Substitutions in an antibody Fv against a putative nucleotidyltransferase

The target is a putative nucleotidyltransferase from Pseudomonadota: MRPSIALQQHRDRIREIALSHRVTDVRVFGSVLRGEDREGSDLDLLVDPTSETTYFDLGGIQYELSELLGLRVDVLTPGSLPERFKQKVLDEAQRV

The starting Fv, with VH and VL each numbered sequentially: VH: QVQLQESGAGLVKPSETLSLTCGVAGGSISDFAWSWIRQPPGKGLEWIGEINYNGYANYNPSLKSRVTISVDTSKSQFSLKLSSVTAADTAVYYCARKDGDVFSIGYLTYWGQGTLVTVSS VL: DIQMTQSPSILSASVGDRVTITCRASQSGYFYLAWYQQKPGKAPTLVIYDTDKLQSGVPSRFSGTESGTEFTLTISSLQPDDFATYYCQQNRFTRSTFGQGTKLEIK

This is the structural model for those sequences.
């Protein structure tokens, strides 16, 4: 299944699962937004951590969404974005 | 200064399980992700997988069905098990610490010296 | 998955030469890129992180750049200590891939 189709079909559940962890926002970015995704593409999510957020939260979001959607989900934070893409991603990312 | 040391059997029979432990000295295991990398003799580096303190692991898709990485915080160790080995699994095995956190980019900054594991009858 | 292809596989050069080693990603994407140096019988050591930043203790003759899906490690004036094998690494939260390596040999 293409990630863009999975996002469209499961938007509310994706937001619910992500926000059940210690993050304050969940956005989508990358090929899904540009319609450039295809079968086998990742779903790229951006979450805003708090001072209490750990790898456990990010790993939990990734695992639970991968199980729900049957596809690979990458979970990133603003601080973990590569510098060469950071501003572009932050400008383009859209709330789930 | 953090130091990592691989240990385990250097010879493993085909179809058995390769088992290694990485001991961590001079630092805390609980704030980092921990990686296993291997290198067949005369060949390049292959990432096997990594695990964080909280037990979430990520594995190389080509190895995922045979690999388990675990952490034991009470002993300051993390471990690799690779099941159903063949001669293709003969390699030098490295453990490494992935420096970084949920707010920063992570890289392999500290490596063990490596240990050769040979798969042979 | 993003595959990293290094070129050349073997590079012969003399002390004082400027050399470049290239790593090409199979597709564009948001990933971290690093370069590692490995000498025979030793573990790899980090040279460049986040595409173009020098790790502490690495001489300024090393630099990294990118263009599209190509990433380049440059050594501006080779020293005897620089003859080694170099690996790029693509890294994402869920997985990582190394390039196949470039052996830098004395001519």
């Amino acid at each position: 299944m293409r990630p863009s189709i999975a996002l469209q079909q499961h938007r509310d559940r994706i937001r619910e699962i992500a926000l059940s962890h210690r993050v304050t926002d969940v956005r989508v970015f990358g090929s899904v937004l540009r319609g450039e995704d295809r079968e086998g593409s990742d779903l790229d999510l951006l979450v805003d951590p708090t001072s209490e957020t750990t790898y456990f939260d990010l790993g939990g979001i990734q695992y639970e969404l991968s199980e729900l959607l049957g596809l690979r989900v990458d979970v990133l934070t603003p601080g973990s974005l590569p510098e060469r893409f950071k501003q572009k991603v932050l400008d383009e990312a859209q709330r789930v | 200064q953090v130091q990592l040391q691989e240990s385990g059997a250097g010879l493993v029979k085909p179809s058995e399980t390769l088992s290694l432990t990485c001991g961590v000295a001079g630092g805390s295991i609980s704030d980092f992700a921990w990686s296993w990398i291997r290198q067949p003799p005369g060949k390049g580096l292959e990432w096997i997988g990594e695990i964080n303190y909280n037990g979430y692991a990520n594995y190389n898709p080509s190895l995922k069905s045979r690999v388990t990485i675990s952490v034991d915080t009470s002993k300051s160790q993390f471990s690799l098990k690779l099941s159903s080995v063949t001669a293709a699994d003969t390699a030098v095995y490295y453990c490494a610490r992935k420096d970084g956190d949920v707010f920063s980019i992570g890289y392999l900054t500290y490596w063990g010296q490596g240990t050769l594991v040979t798969v042979s009858s | 998955d993003i595959q990293m292809t290094q070129s050349p596989s073997i590079l012969s050069a003399s002390v004082g030469d400027r050399v470049t080693i290239t790593c090409r990603a199979s597709q564009s994407g948001y990933f971290y890129l690093a370069w590692y140096q490995q000498k025979p019988g030793k573990a790899p050591t980090l040279v460049i992180y986040d595409t173009d930043k020098l790790q502490s203790g690495v001489p300024s003759r090393f630099s990294g750049t990118e263009s599209g899906t190509e990433f380049t490690l440059t050594i501006s004036s080779l020293q005897p200590d620089d003859f080694a094998t170099y690996y790029c690494q693509q890294n994402r939260f869920t997985r990582s891939t190394f390039g196949q390596g470039t052996k830098l040999e004395i001519k």

All structures and binding changes here come from a model's prediction of each variant's interface, not from measurement.

1. The first mutant combines VH Tyr56Arg, VH Asp101Val and VL Arg92His. In the starting design, our baseline, VH Tyr56 in CDR-H2 lies against target helix residues Gly59, Gly60 and Tyr63. VH Asp101 in CDR-H3 makes a backbone hydrogen bond to target Tyr55, and VL Arg92 in CDR-L3 forms salt bridges with target Asp42, Asp44 and Asp74. Predicted affinity is far lower. The model cannot place this Fv reliably, but losing both aromatic packing and charge pairing is a plausible cause.

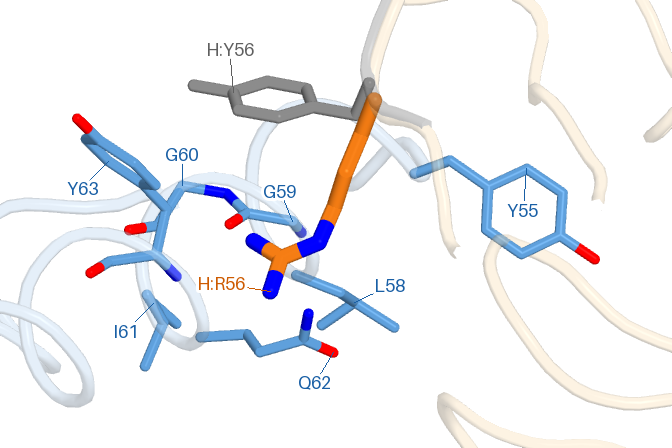
VH Tyr56Arg overlaid on the baseline pose near target Gly59, Gly60 and Tyr63, with the old side chain gray, the new one orange and target residues blue. The close-ups each come from a single predicted structure, whose polar contacts are dashed; some don't hold up in repeat predictions, and the text doesn't count them.

2. Next come VH Asn58Phe, VL Gly29Val and VL Thr94Ser. VH Asn58 grazes target Gln62, VL Gly29 in CDR-L1 brushes target Arg84 and Phe85, and VL Thr94 rests on target Gln62 while hydrogen bonding to Asp74. The predicted effect is strongly negative. No dependable pose emerges, so contacts cannot tell us which substitution is responsible.

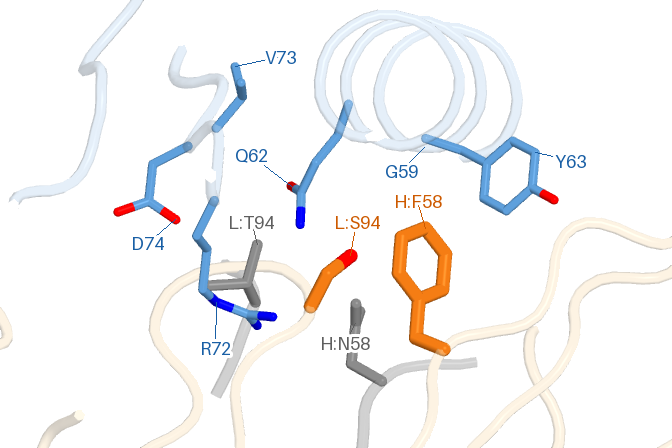
VL Thr94Ser and VH Asn58Phe with target Gln62, Tyr63 and Asp74.

3. VH Tyr56Val and VL Tyr30Ile replace rings with branched aliphatic side chains. The VH tyrosine covers target Gly59, Gly60 and Tyr63; the VL tyrosine meets target Phe29, Phe85 and Val89 and hydrogen bonds to Glu92. Predicted affinity is lower, and the baseline stands. The pose is uncertain, though the shorter side chains may fail to reach these surfaces.

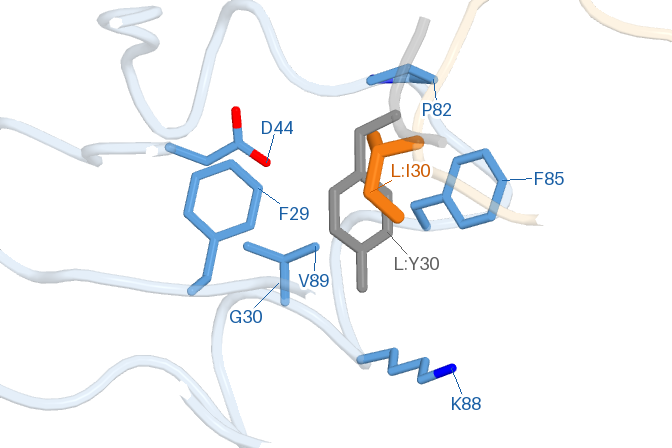
VL Tyr30Ile beside target Phe29, Phe85 and Val89.

4. This mutant pairs VH Asn52Leu in CDR-H2 with VH Phe103Asn in CDR-H3. The original asparagine only just reaches target Tyr55, and the phenylalanine sits on target Pro49. The predicted effect is positive, so both substitutions enter the baseline. VH Leu52 packs against target Tyr55, Phe56 and Gly59, while VH Asn103 hydrogen bonds to target Thr77 and touches Gly79. VH Val102 takes over the contact with target Pro49. Leucine should suit the aromatic helix face, but either substitution could supply the gain.

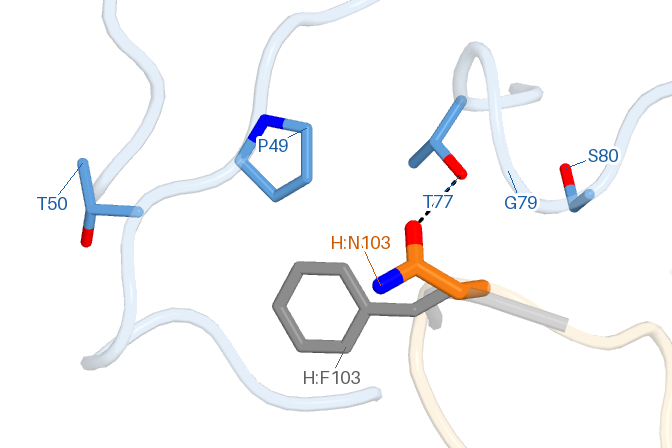
VH Phe103Asn among target Pro49, Thr77 and Gly79.

5. VH Leu52Arg and VH Tyr56Phe alter residues covering the target helix from Tyr55 to Tyr63, while VL Phe31Ser alters one with a backbone hydrogen bond to target Arg84. The mutant has lower predicted affinity. VH Arg52 retains only target Tyr55, VH Phe56 loses target Gly60, and VL Ser31 merely skims target Pro82. Thinner packing on the helix, with a charge brought to its nonpolar face, is a likely explanation.

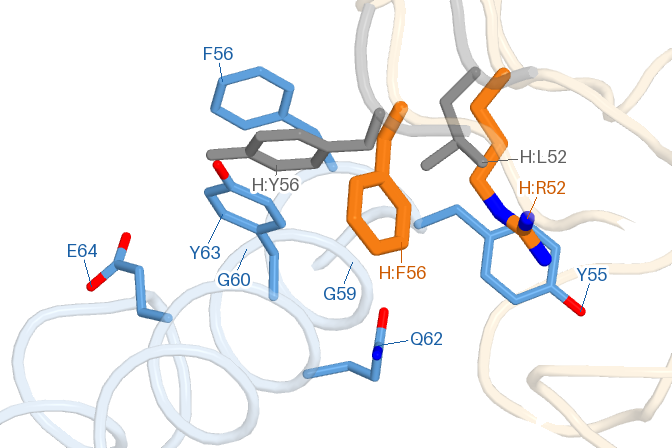
VH Tyr56Phe and VH Leu52Arg along target Tyr55, Phe56, Gly59 and Tyr63.

6. VH Asn58Phe returns, now with VH Asn103Tyr. The first asparagine lightly touches target Gln62; the second hydrogen bonds to target Thr77 and contacts Gly79. Predicted affinity is much higher, and the pair is carried forward. VH Phe58 packs against target Tyr63, and VH Tyr103 keeps target Gly79 without the hydrogen bond. Nearby, VH Tyr56 trades target Gly59 for Glu64. The new aromatic pairing may drive the gain, although it is not tested alone. Evidently, a substitution from a rejected combination can belong in a favorable one.

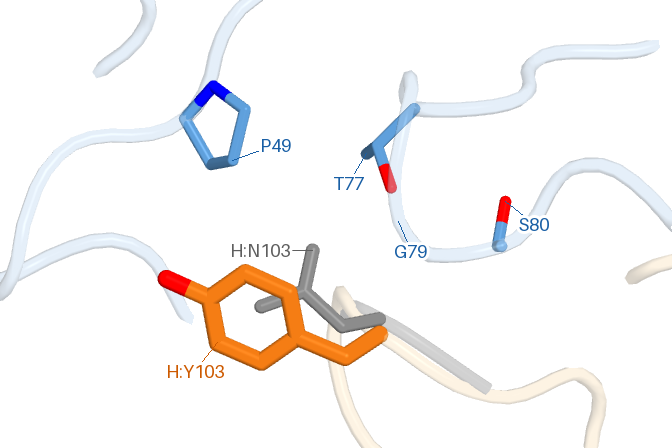
VH Asn103Tyr near target Thr77, Gly79 and Ser80.

7. Here the substitutions are VH Tyr53Ala, VH Gly100Ile and VL Phe93Pro. VH Tyr53 contacts target Phe56, VH Gly100 scarcely meets target Tyr55, and VL Phe93 spans target Tyr55, Leu58, Gly59 and Gln62. Their joint predicted effect is positive, making this the baseline. VH Ala53 still reaches target Phe56, VH Ile100 packs against target Tyr55, and VL Pro93 lies on target strand residues Asp74 and Leu76. Isoleucine may cover the helix as proline stiffens CDR-L3 against the strand, but their contributions cannot be separated.

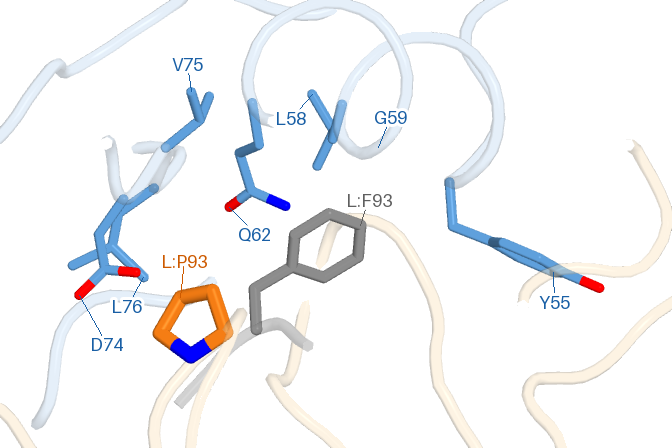
VL Phe93Pro with target Tyr55, Leu58, Gln62, Asp74 and Leu76.

8. VH Phe32Gly, VL Tyr32Asn and VL Thr94Gly all shrink side chains. VH Phe32 in CDR-H1 has no consistent target contact, VL Tyr32 hydrogen bonds to the target Ser80 backbone and leans on Pro82, and VL Thr94 engages target Gln62 and Asp74. Predicted affinity is about the same, so the baseline stays. VL Asn32 only grazes target Pro82, but VL Gly94 and VL Pro93 gain backbone hydrogen bonds to target Arg72, perhaps offsetting the losses.

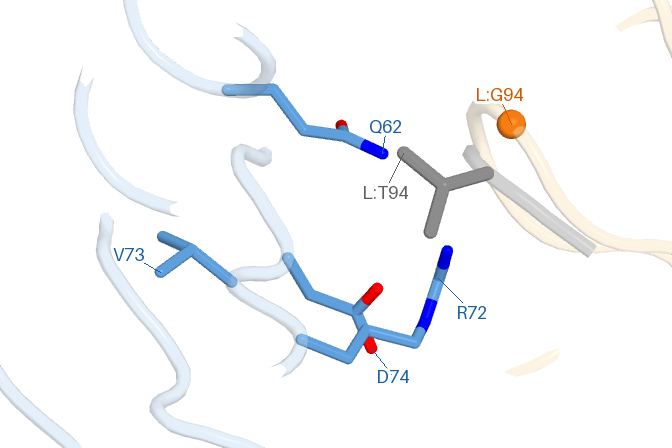
VL Thr94Gly beside target Gln62, Arg72 and Asp74.

9. This mutant carries VH Ser104Asp, VL Phe31Leu and VL Arg92Ala. The serine brushes target Ser80, the phenylalanine has its backbone bond to target Arg84, and the arginine pairs with target Asp42, Asp44 and Asp74. A large negative effect is predicted. VH Asp104 meets the nonpolar target Leu58, VL Leu31 just reaches target Pro82, and VL Ala92 makes no lasting contact. Leaving the aspartate cluster without its countercharge is probably the main cost, though the other substitutions may add to it.

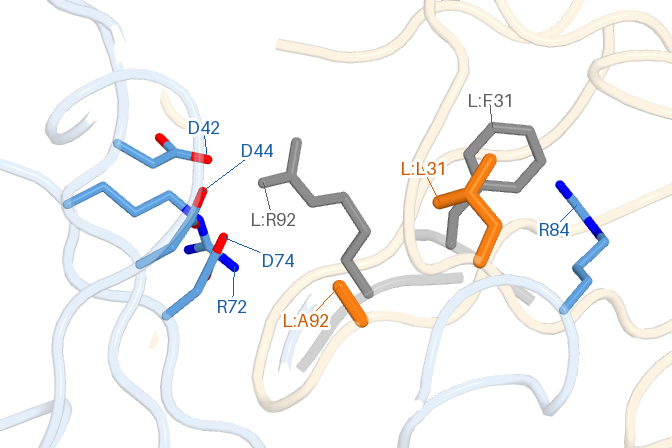
VL Arg92Ala and VL Phe31Leu with target Asp42, Asp44, Asp74 and Arg84.

10. VH Leu52Gln and VH Tyr103Asn introduce amides where leucine contacts target Tyr55 and Phe56 and tyrosine now only skims target Gly79 and Ser80. The predicted effect is neutral, and neither is kept. VH Gln52 holds both aromatic contacts, and VH Asn103 regains the hydrogen bond to target Thr77. An uncharged side chain of similar reach seems able to stand in for leucine.

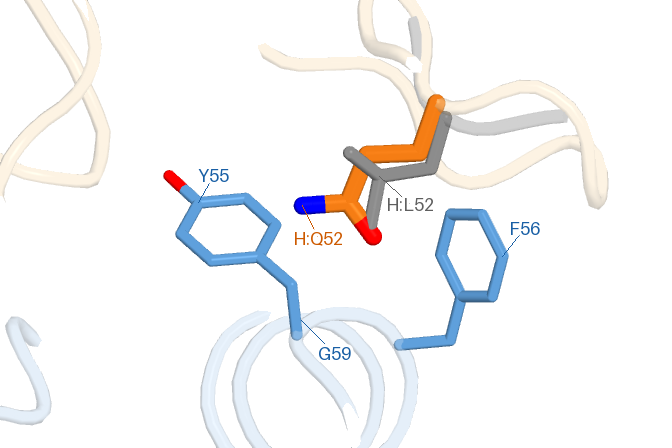
VH Leu52Gln against target Tyr55, Phe56 and Gly59.

11. VH Ala53Asp changes a residue touching target Phe56, and VL Arg92Met changes the partner of the target's aspartate cluster. Predicted affinity comes out far lower. VH Asp53 still contacts target Phe56, while VL Met92 rests on target Asp74 with no salt bridges. Methionine offers length without charge, which suggests that charge is what this patch needs, although an aspartate beside an aromatic ring may also be costly.

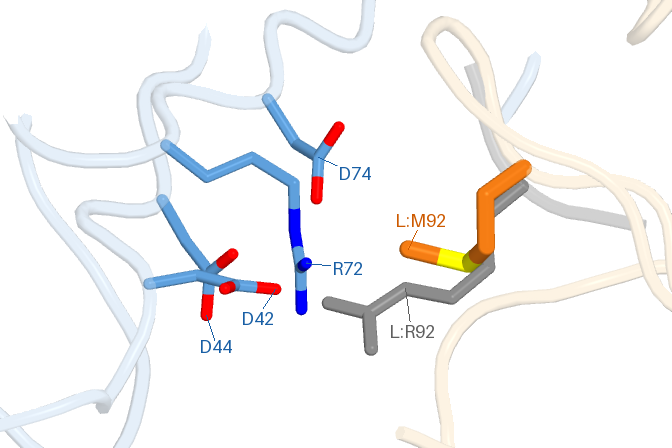
VL Arg92Met facing target Asp42, Asp44, Arg72 and Asp74.

12. VH Ser104Tyr and VL Arg92Lys replace the serine near target Ser80 and that same salt-bridging arginine. Predicted affinity hardly moves, leaving the baseline in place. VL Lys92 bridges only to target Asp74. VH Tyr104 spreads over target Pro49, Thr53, Thr54, Tyr55, Leu58 and Thr77, and hydrogen bonds to the Thr53 backbone. Retaining the positive charge probably matters, but the tyrosine's packing could be masking a cost of lysine.

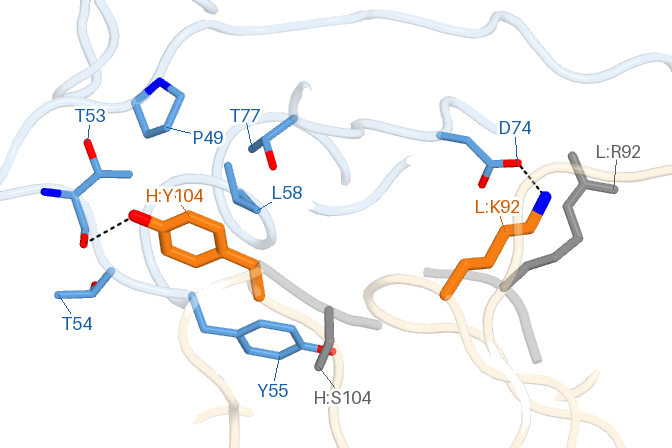
VH Ser104Tyr and VL Arg92Lys with target Thr53, Tyr55, Leu58 and Asp74.

13. Within CDR-H3, VH Ile100Met and VH Tyr103Gln replace one residue lying on target Tyr55 and another at the edge of target Gly79 and Ser80. The predicted effect is negligible, and neither is adopted. VH Met100 preserves the packing, and VH Gln103 hydrogen bonds to target Thr77 and the Gly79 backbone. Such bonds may do little more than replace those made with water.

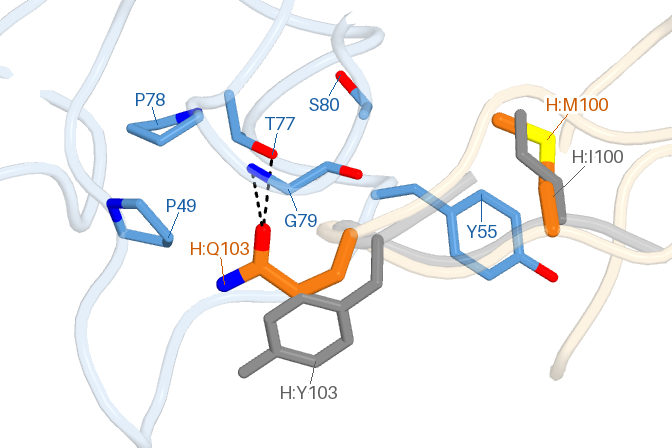
VH Tyr103Gln and VH Ile100Met near target Tyr55, Thr77 and Gly79.

14. VH Asp31Met changes a residue with no stable target contact, and VL Tyr30Arg one that packs against target Phe29 and Phe85. With predicted affinity essentially unchanged, the baseline holds. VH Met31 stays off the target. VL Arg30 lies along target Phe85 and Val89 and forms a salt bridge with Glu92, but also approaches target Arg34 and Lys88, so attraction and repulsion may cancel.

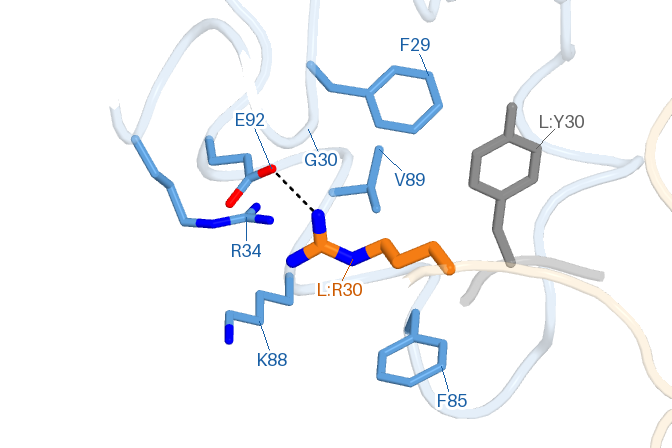
VL Tyr30Arg among target Arg34, Phe85, Lys88 and Glu92.

15. In CDR-L1, VL Ser28Thr accompanies VL Tyr32Phe. The serine glances off target Phe85; the tyrosine contacts target Ser80 and Pro82 and bonds to the Ser80 backbone. The predicted effect is neutral, and both are set aside. VL Thr28 has no persistent contact, while VL Phe32 covers target Ser80, Leu81 and Pro82 without the hydrogen bond. The hydroxyl therefore looks dispensable.

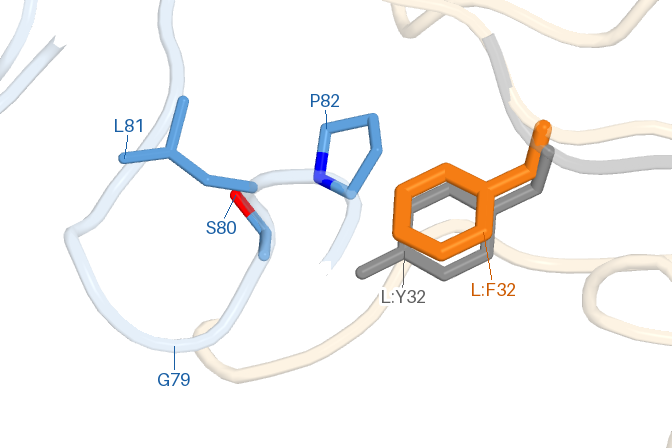
VL Tyr32Phe over target Ser80, Leu81 and Pro82.

16. VH Ile105Phe and VL Phe31Met replace an isoleucine in marginal contact with target Leu76 and the phenylalanine with a backbone bond to target Arg84. Predicted affinity stays level, so the baseline is retained. VH Phe105 packs against target Leu76 and Ser80, whereas VL Met31 only brushes target Pro82 and Arg84. Either gain and loss balance, or neither contact matters much.

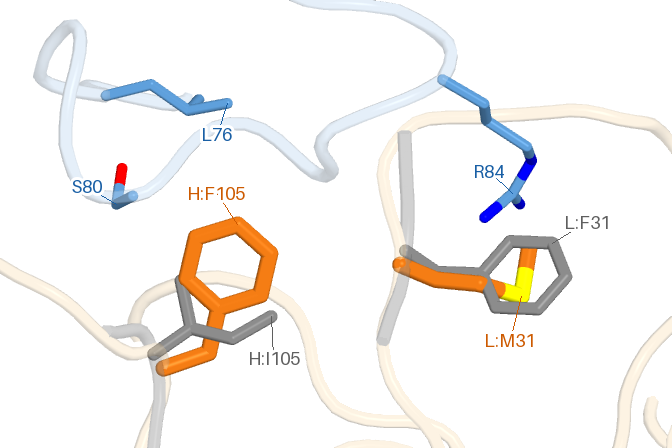
VH Ile105Phe and VL Phe31Met with target Leu76, Ser80 and Arg84.

17. This mutant brings together VH Asp31Trp, VH Val102Asp and VL Tyr32Trp. VH Asp31 lacks a regular partner, VH Val102 contacts target Thr53, Thr54 and Leu58 with a backbone bond to Thr77, and VL Tyr32 sits on target Ser80 and Pro82. No clear change in affinity is predicted, and none is carried forward. VH Trp31 reaches target Thr54, Tyr55 and Phe56, and VL Trp32 keeps the bond to the target Ser80 backbone. VH Asp102 shifts to hydrogen bond with target Thr77 and Ser80, while VH Tyr103 takes over target Thr53 and Thr54. CDR-H3 appears to compensate by rearranging.

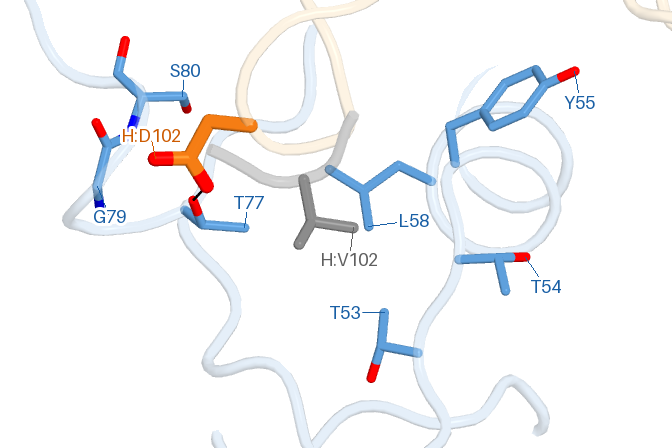
VH Val102Asp among target Thr53, Thr54, Leu58, Thr77 and Ser80.

The best design is mutant 7, with far higher predicted affinity than the start. It carries VH Asn52Leu, Tyr53Ala, Asn58Phe, Gly100Ile and Phe103Tyr, together with VL Phe93Pro.

Its sequence is: VH: QVQLQESGAGLVKPSETLSLTCGVAGGSISDFAWSWIRQPPGKGLEWIGEILANGYAFYNPSLKSRVTISVDTSKSQFSLKLSSVTAADTAVYYCARKDIDVYSIGYLTYWGQGTLVTVSS VL: DIQMTQSPSILSASVGDRVTITCRASQSGYFYLAWYQQKPGKAPTLVIYDTDKLQSGVPSRFSGTESGTEFTLTISSLQPDDFATYYCQQNRPTRSTFGQGTKLEIK

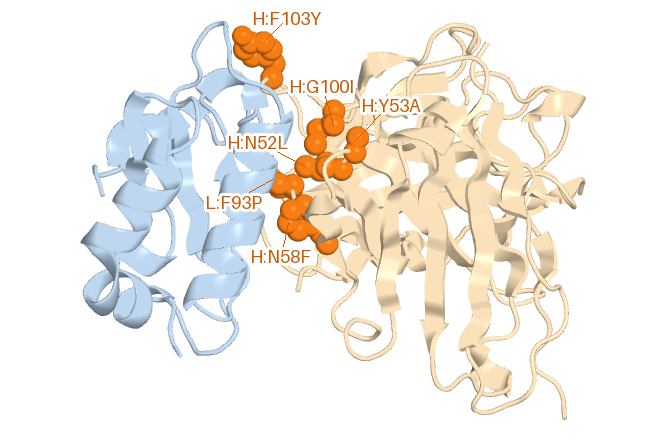
The whole final complex, with the target pale blue, the Fv pale orange and side chains that differ from the start as orange spheres.

Since every mutant changes several residues, the target's preferences are inferences. Most consistently, the predictions favor a positive charge at VL 92, facing target Asp42, Asp44 and Asp74. Arginine engages the whole cluster, and lysine is tolerated alongside VH Tyr104. They also favor broad, uncharged packing on the target helix from Tyr55 to Tyr63: leucine or glutamine at VH 52, tyrosine at VH 56, phenylalanine at VH 58, and isoleucine or methionine at VH 100. Alanine suffices at VH 53, and proline at VL 93 fits against the neighboring target strand.

The predictions are more permissive around target Thr77 to Phe85, where VH 103 accepts tyrosine or an amide and VL 32 takes several kinds of side chain, and where extra hydrogen bonds bring no clear gain. They argue against histidine, alanine or methionine at VL 92, charged residues at VH 52, 53 or 56, and giving up VH Tyr56, all of which appear only in mutants with lower predicted affinity.